Biochemist: The target is the ParE1/3/4 toxin from Mesorhizobium: MAYKVTYRPLAVGDLDRIYDFIALDSAERAFSYVSRIRDHCDKLSEMPERGVPRDDLAPGVRTLSFERRVLIAYRVDHNAVRIVRVFYAGQDFPSEWVES

The starting antibody Fv, with each chain numbered sequentially, is: VH: EVQLQQSGPELVQPGASVKISCKTSGYDFTDLIFHWVKQSHGKSLEWIGGIITLLNLASYKQSFKDKATLTVDKSSSTAYMELNSLTSEDSAVYYCATDGFKYWGQGTLVTVSA VL: DILLTQSPAILSVSPGERVSFSCRASQSVGSYLHWFQQRINGSPRLLIEYASTLKSGIPSRFSGSGSGTDFTLTINSVESEDIADYYCQQNKYPPFTFGSGTKLEIK

In silico complex, binder last:
Amino acid sequence: MAYKVTYRPLAVGDLDRIYDFIALDSAERAFSYVSRIRDHCDKLSEMPERGVPRDDLAPGVRTLSFERRVLIAYRVDHNAVRIVRVFYAGQDFPSEWVES
Amino acid sequence: EVQLQQSGPELVQPGASVKISCKTSGYDFTDLIFHWVKQSHGKSLEWIGGIITLLNLASYKQSFKDKATLTVDKSSSTAYMELNSLTSEDSAVYYCATDGFKYWGQGTLVTVSA
Amino acid sequence: DILLTQSPAILSVSPGERVSFSCRASQSVGSYLHWFQQRINGSPRLLIEYASTLKSGIPSRFSGSGSGTDFTLTINSVESEDIADYYCQQNKYPPFTFGSGTKLEIK
Repeated sequence: MAYKVTYRPLAVGDLDRIYDFIALDSAERAFSYVSRIRDHCDKLSEMPERGVPRDDLAPGVRTLSFERRVLIAYRVDHNAVRIVRVFYAGQDFPSEWVES
Repeated sequence: EVQLQQSGPELVQPGASVKISCKTSGYDFTDLIFHWVKQSHGKSLEWIGGIITLLNLASYKQSFKDKATLTVDKSSSTAYMELNSLTSEDSAVYYCATDGFKYWGQGTLVTVSA
Repeated sequence: DILLTQSPAILSVSPGERVSFSCRASQSVGSYLHWFQQRINGSPRLLIEYASTLKSGIPSRFSGSGSGTDFTLTINSVESEDIADYYCQQNKYPPFTFGSGTKLEIK
């Protein structure tokens, strides 16, 4: 059974910020990098519980790393994976968990 | 399962433009990243560019920046590629692909007559 | 641009033989190297992603190996339905590039 992978508004904004940060150096590299982040998230459709449980951040949240620089936070619902945040190591992290 | 249906073959004159469509079904269109690929007769596959629907951001291979324009129309779940100022060297089969190249359209043959 | 060099251009083998396809990258792409099959008049079909991960629905006779610059696609025992062109592709660095392809023929 394949789960549908969706992106919450804050995760969309996070991806946009990652793109803009890398695009300061190269728009082409930003596209490639964000594309690979999306590809990595999409694999959760077949392995939704691959990430590490992080109930300390919020109930039901899991995290998955990408290339040691990106932390993907998501939840698993019935037949769906919801990407709630995407954190990039070179960016300031919020002091408290916030999701939309 | 994502399915991609491309528009039919085009026979056009040099200097004309063509707009190829790639209609999706089976998944949420806004979550898709579309890639466009050229295959000239007897030659390998060449990436033209891609568009991240979620962010409305396109990127192009340098040689295609003045040739191709990628757009998406969320209301019709369709990605588009427009090719301008066509020459015989643009005669090829053009593919759309999505989900990290897992799903491909059937291809659109473009023939530019002399 | 990352050049992907596939060799040989043509492989001609008998049914049941083991065959290997070579792809060499002009610089390291890590594991971001993928393999596609394209039958005559068909669209490309993803076989192997990330060098060695077999896509769901692809026969187990296909396998991939390698990292960095040298990659191999292997068909353990070739079947007649495997007649096709085979391409490698990298998506680590823009622009994304495909190899020149290897044509598989069955004697």

Where do they meet?

Structural biologist: Mainly along the target's helices. Heavy-chain CDR-H2 covers a hydrophobic patch including target V12, L15, Y19 and F31, while the light chain faces a polar stretch around target S32, R36 and K43. Every structure and binding effect here is computed rather than measured.

Biochemist: What does the first trial, light-chain P94A in CDR-L3, do?

Structural biologist: Predicted affinity is much higher, making this the incumbent. Proline lay against target E28, R29 and S32; alanine keeps only E28. Light-chain F96 gains contact with target F31, while light-chain K92 loses a backbone hydrogen bond to S32. Removing the rigid ring may let the loop settle better.

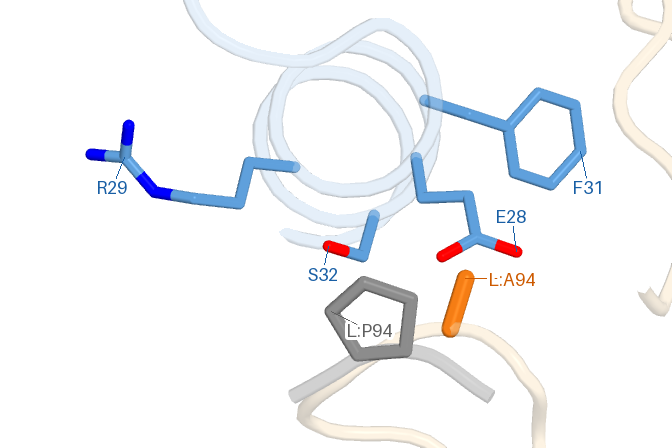
Light-chain P94A near target E28, R29 and S32, with the old side chain gray, the new one orange and target residues blue. Only one of the repeated predictions is pictured each time, with dashes for its possible hydrogen bonds; only those that persist from model to model count as bonds in the text.

Biochemist: And heavy-chain D28T in CDR-H1 with light-chain A94P?

Structural biologist: That is expected to be a far weaker binder. Threonine hydrogen-bonds to target K4, which aspartate only grazed, and proline recovers its old contacts. Given the previous trial, proline is the likely cause.

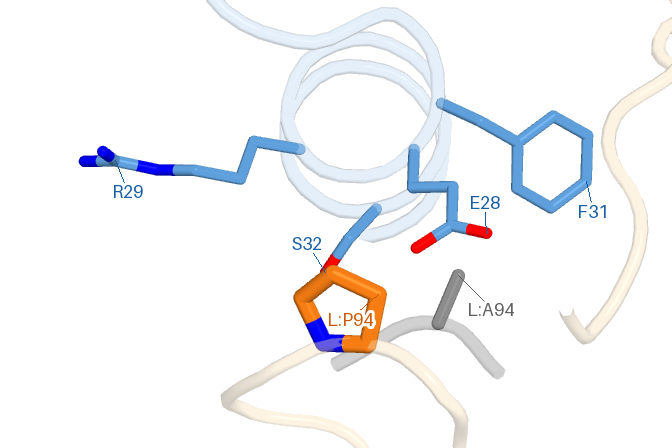
Light-chain A94P beside target E28, R29 and S32.

Biochemist: What about heavy-chain L54E in CDR-H2?

Structural biologist: It is predicted to destabilize the complex severely, and no reliable binding orientation emerges. Leucine rested on target Y7 and V12, where burying a charged carboxylate is probably costly.

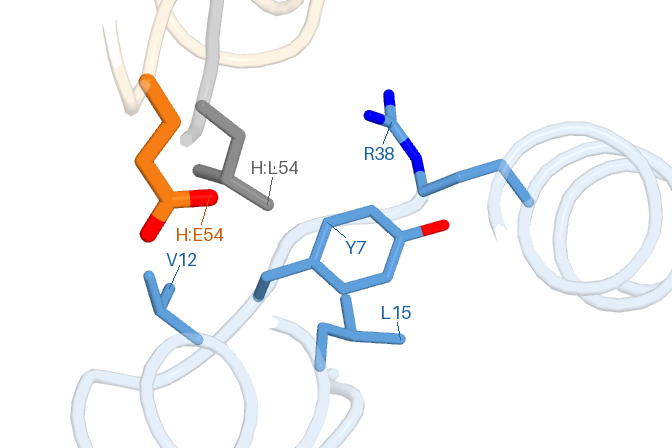
Heavy-chain L54E laid onto the earlier pose, near target Y7 and V12.

Biochemist: Heavy-chain L54Y with light-chain Y32K in CDR-L1?

Structural biologist: Predicted affinity is far lower, again without a dependable pose. Tyrosine may be too bulky for leucine's place, and lysine puts positive charge where a ring lay against target R36. Either could be responsible.

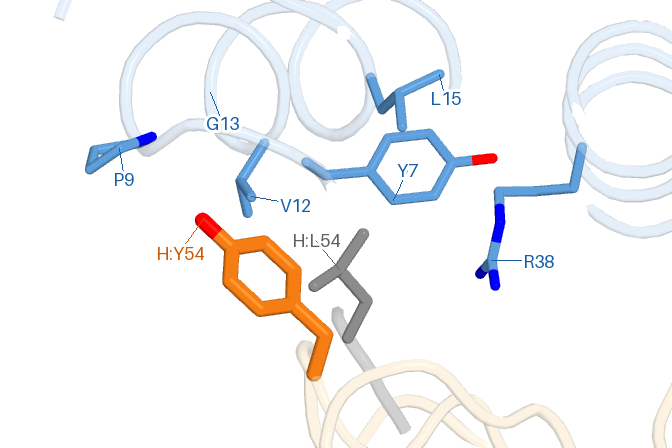
Heavy-chain L54Y laid onto the earlier pose, near target Y7, V12 and L15.

Biochemist: How do heavy-chain L32W in CDR-H1 and I52V in CDR-H2 fare?

Structural biologist: The variant is expected to be a much weaker binder. Tryptophan leans on target R38, which leucine scarcely reached, but valine keeps only F31 of isoleucine's contacts with target F31 and V34. Lost hydrophobic coverage or tryptophan's bulk could explain it.

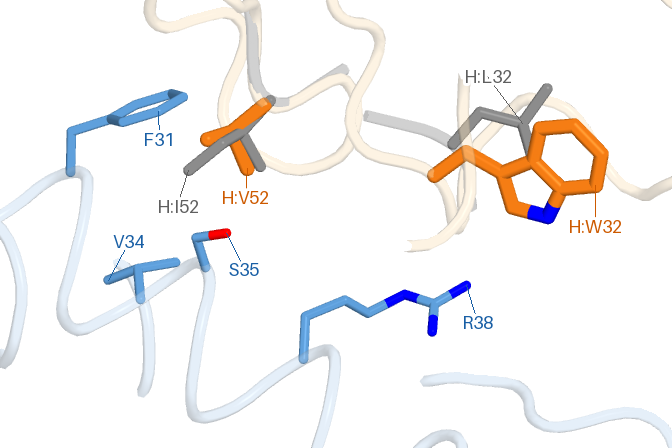
Heavy-chain I52V and L32W with target F31, V34 and R38.

Biochemist: Take heavy-chain A58K in CDR-H2 with light-chain Y93L in CDR-L3.

Structural biologist: Together they are predicted to stabilize the complex, and both enter the incumbent. Leucine settles against target R29, whereas tyrosine only brushed S32 and R36. Lysine, like alanine, hardly meets the target. Heavy-chain H35 and W47 lose contact with target F31, while light-chain Y32 gains E67. Leucine's packing may help, but neither mutation appears alone.

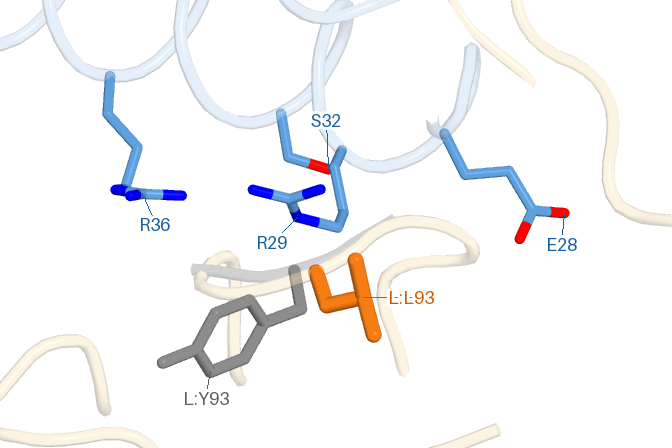
Light-chain Y93L among target R29, S32 and R36.

Biochemist: Heavy-chain L57V in CDR-H2 with D99M in CDR-H3?

Structural biologist: Predicted affinity is higher, so both are carried forward. Valine preserves leucine's contact with target Y19. Aspartate sat near target D42, another negative charge, whereas methionine packs against it. Relief of that repulsion is plausible, though the pairing leaves the credit uncertain.

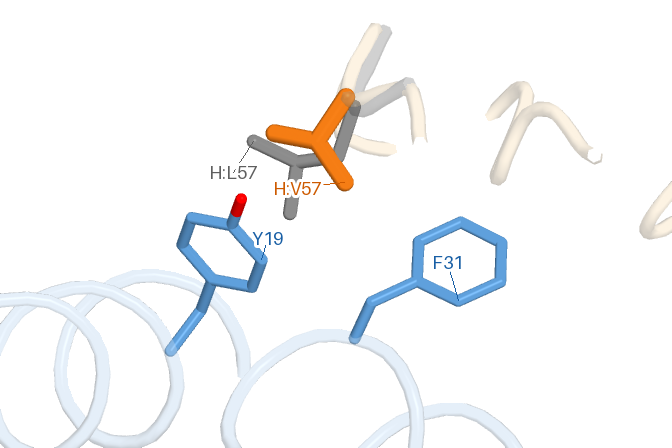
Heavy-chain L57V beside target Y19 and F31.

Biochemist: What happens with light-chain Y50R in CDR-L2?

Structural biologist: Predicted affinity is essentially unchanged, and the incumbent stays. Tyrosine lay against target K43; arginine brings positive charge near target K43 and R50. Light-chain N91 gains packing and a backbone hydrogen bond with target R36, perhaps offsetting the repulsion.

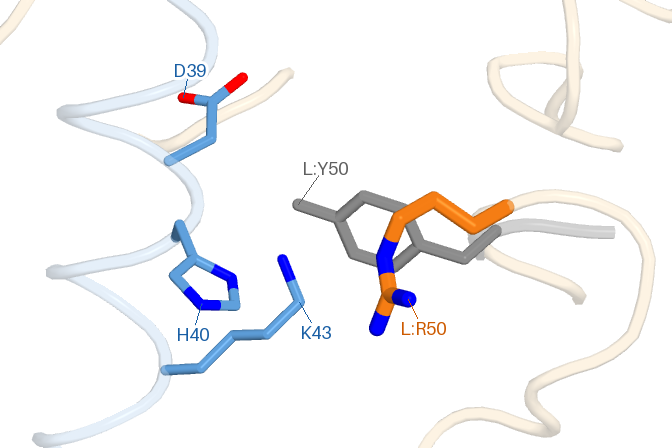
Light-chain Y50R near target D39, H40 and K43.

Biochemist: And light-chain L93D with F96R, both in CDR-L3?

Structural biologist: They are predicted to destabilize the complex greatly. Arginine forms a salt bridge with target D39, but phenylalanine's packing on F31 and S32 disappears, and aspartate gives up leucine's hold on R29. Light-chain N91 and A94 also lose hydrogen bonds to target D39 and S32, respectively. The salt bridge apparently cannot repay those losses.

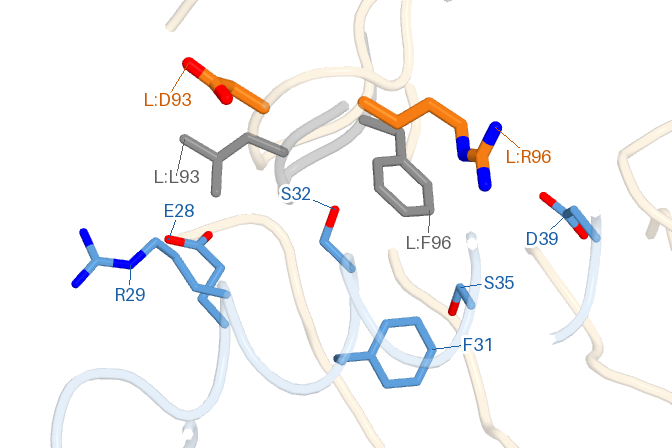
Light-chain F96R and L93D with target R29, F31, S32 and D39.

Biochemist: Heavy-chain L54M with light-chain K92L in CDR-L3?

Structural biologist: This is expected to be an equally strong binder, and the incumbent remains. Methionine, flexible and nonpolar, keeps the contacts with target Y7 and V12. Leucine replaces lysine's repulsion of target R36 with packing and retains the backbone hydrogen bond, but light-chain Y32 loses its packing against target E67.

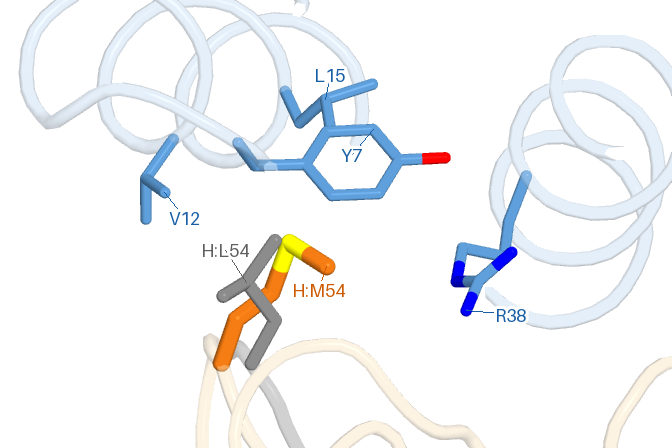
Heavy-chain L54M beside target Y7 and V12.

Biochemist: What of heavy-chain G50D and L55W in CDR-H2?

Structural biologist: Predicted affinity is much lower, and the binder's placement becomes uncertain. Glycine lay at the edge of target F31, and leucine against L15 and D16. Both replacements add bulk, and aspartate adds charge beside an aromatic ring, so either might disrupt the fit.

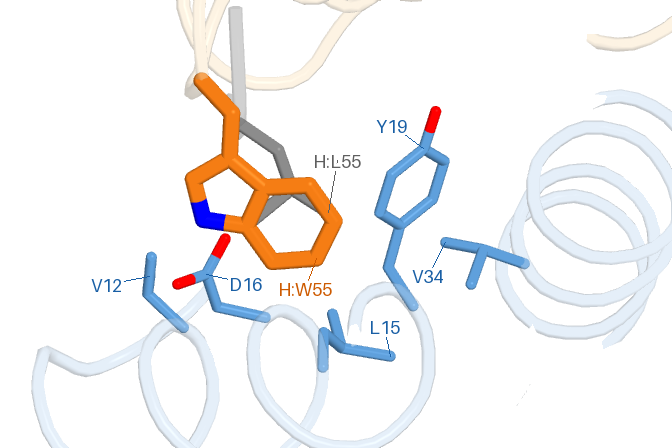
Heavy-chain L55W laid onto the earlier pose, near target L15 and D16.

Biochemist: Light-chain N91S, in CDR-L3?

Structural biologist: It is predicted to leave the complex about as stable, and is not kept. Asparagine's hydrogen bond to target D39 goes, and the shorter serine only skims R36. That bond seems dispensable.

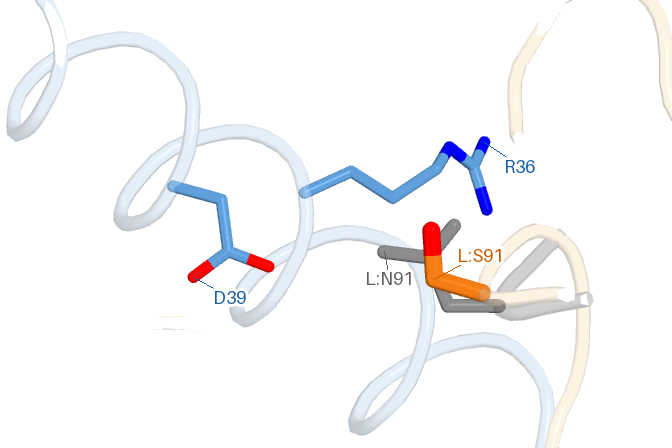
Light-chain N91S near target R36 and D39.

Biochemist: Heavy-chain D31S in CDR-H1 with G50Y in CDR-H2?

Structural biologist: That is expected to be a far weaker binder, with no trustworthy pose. Aspartate had a backbone hydrogen bond with target R38, which serine could in principle keep. Crowding by tyrosine near target F31 would fit the G50D trial, but neither glycine replacement is isolated.

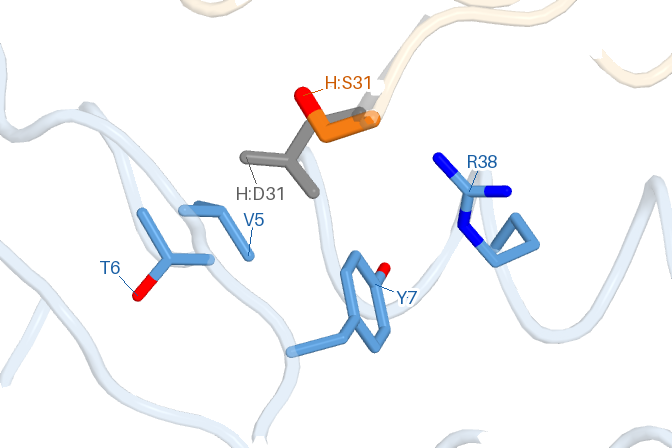
Heavy-chain D31S laid onto the earlier pose, near target Y7 and R38.

Biochemist: How about heavy-chain I51L and S59A in CDR-H2?

Structural biologist: Predicted affinity stays about level, so the incumbent holds. Position 51 remains marginal to target F31, and alanine meets that ring as serine did, suggesting the hydroxyl matters little.

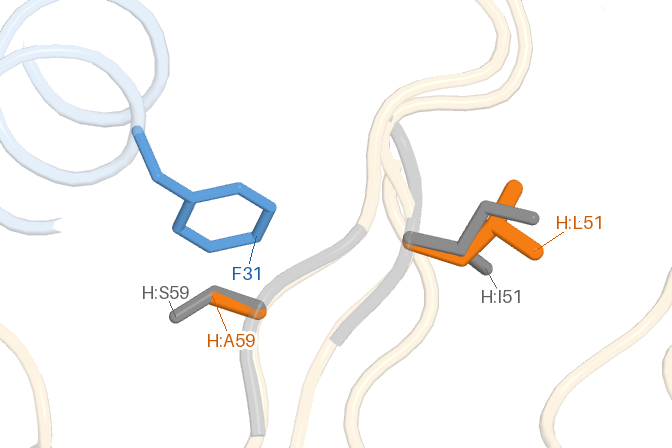
Heavy-chain S59A and I51L around target F31.

Biochemist: And heavy-chain I52L with L55F, in the same loop?

Structural biologist: The pair is predicted to destabilize the complex substantially. Leucine still touches target F31 and V34, and phenylalanine adds V12 to L15 and D16. These contacts don't explain the loss; altered side-chain shape may strain the fit.

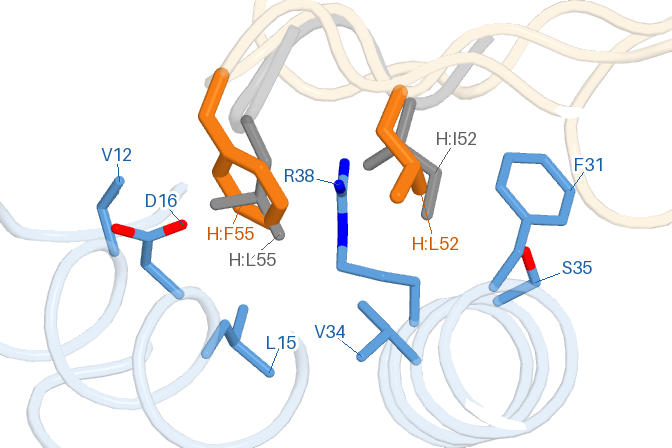
Heavy-chain L55F and I52L with target V12, L15, F31 and V34.

Biochemist: Which design comes out best overall?

Structural biologist: The incumbent with light-chain Y93L and P94A and heavy-chain L57V, A58K and D99M. It has a confidently modelled interface and is expected to be a much stronger binder than the starting Fv: VH: EVQLQQSGPELVQPGASVKISCKTSGYDFTDLIFHWVKQSHGKSLEWIGGIITLLNVKSYKQSFKDKATLTVDKSSSTAYMELNSLTSEDSAVYYCATMGFKYWGQGTLVTVSA VL: DILLTQSPAILSVSPGERVSFSCRASQSVGSYLHWFQQRINGSPRLLIEYASTLKSGIPSRFSGSGSGTDFTLTINSVESEDIADYYCQQNKLAPFTFGSGTKLEIK

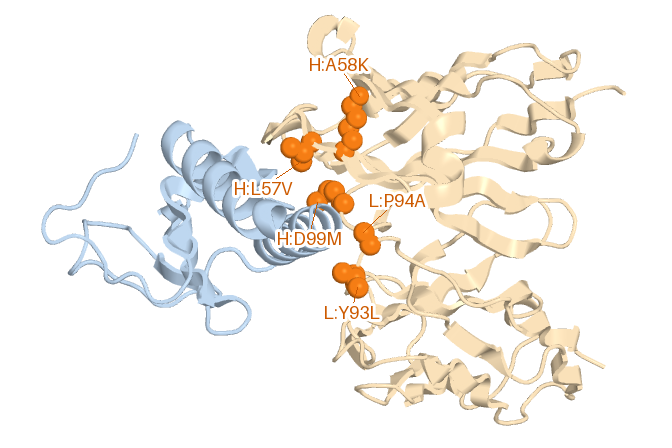
The final complex, with the target pale blue, the binder pale orange and side chains that differ from the start as orange spheres.

Biochemist: So what does this target want from a binder?

Structural biologist: The predictions favor medium-sized nonpolar side chains on its hydrophobic patch: heavy-chain I52 on target F31 and V34, leucine or methionine at 54 on Y7 and V12, L55 on L15, and valine or leucine at 57 on Y19. Heavy-chain G50 and S59 keep things small beside target F31, and neutral heavy-chain M99 appears to suit acidic D42.

In the light chain, they favor alanine over proline at 94, the clearest single gain, with L93 against target R29, F96 against F31 and Y32 against R36. Light-chain positions 50, 91 and 92 look more tolerant.

They argue against charge at heavy-chain 54 and, less certainly because those mutations came in pairs, against aromatic bulk at heavy-chain 50, 54 or 55, reshaping heavy-chain I52, or trading CDR-L3 packing for charged side chains.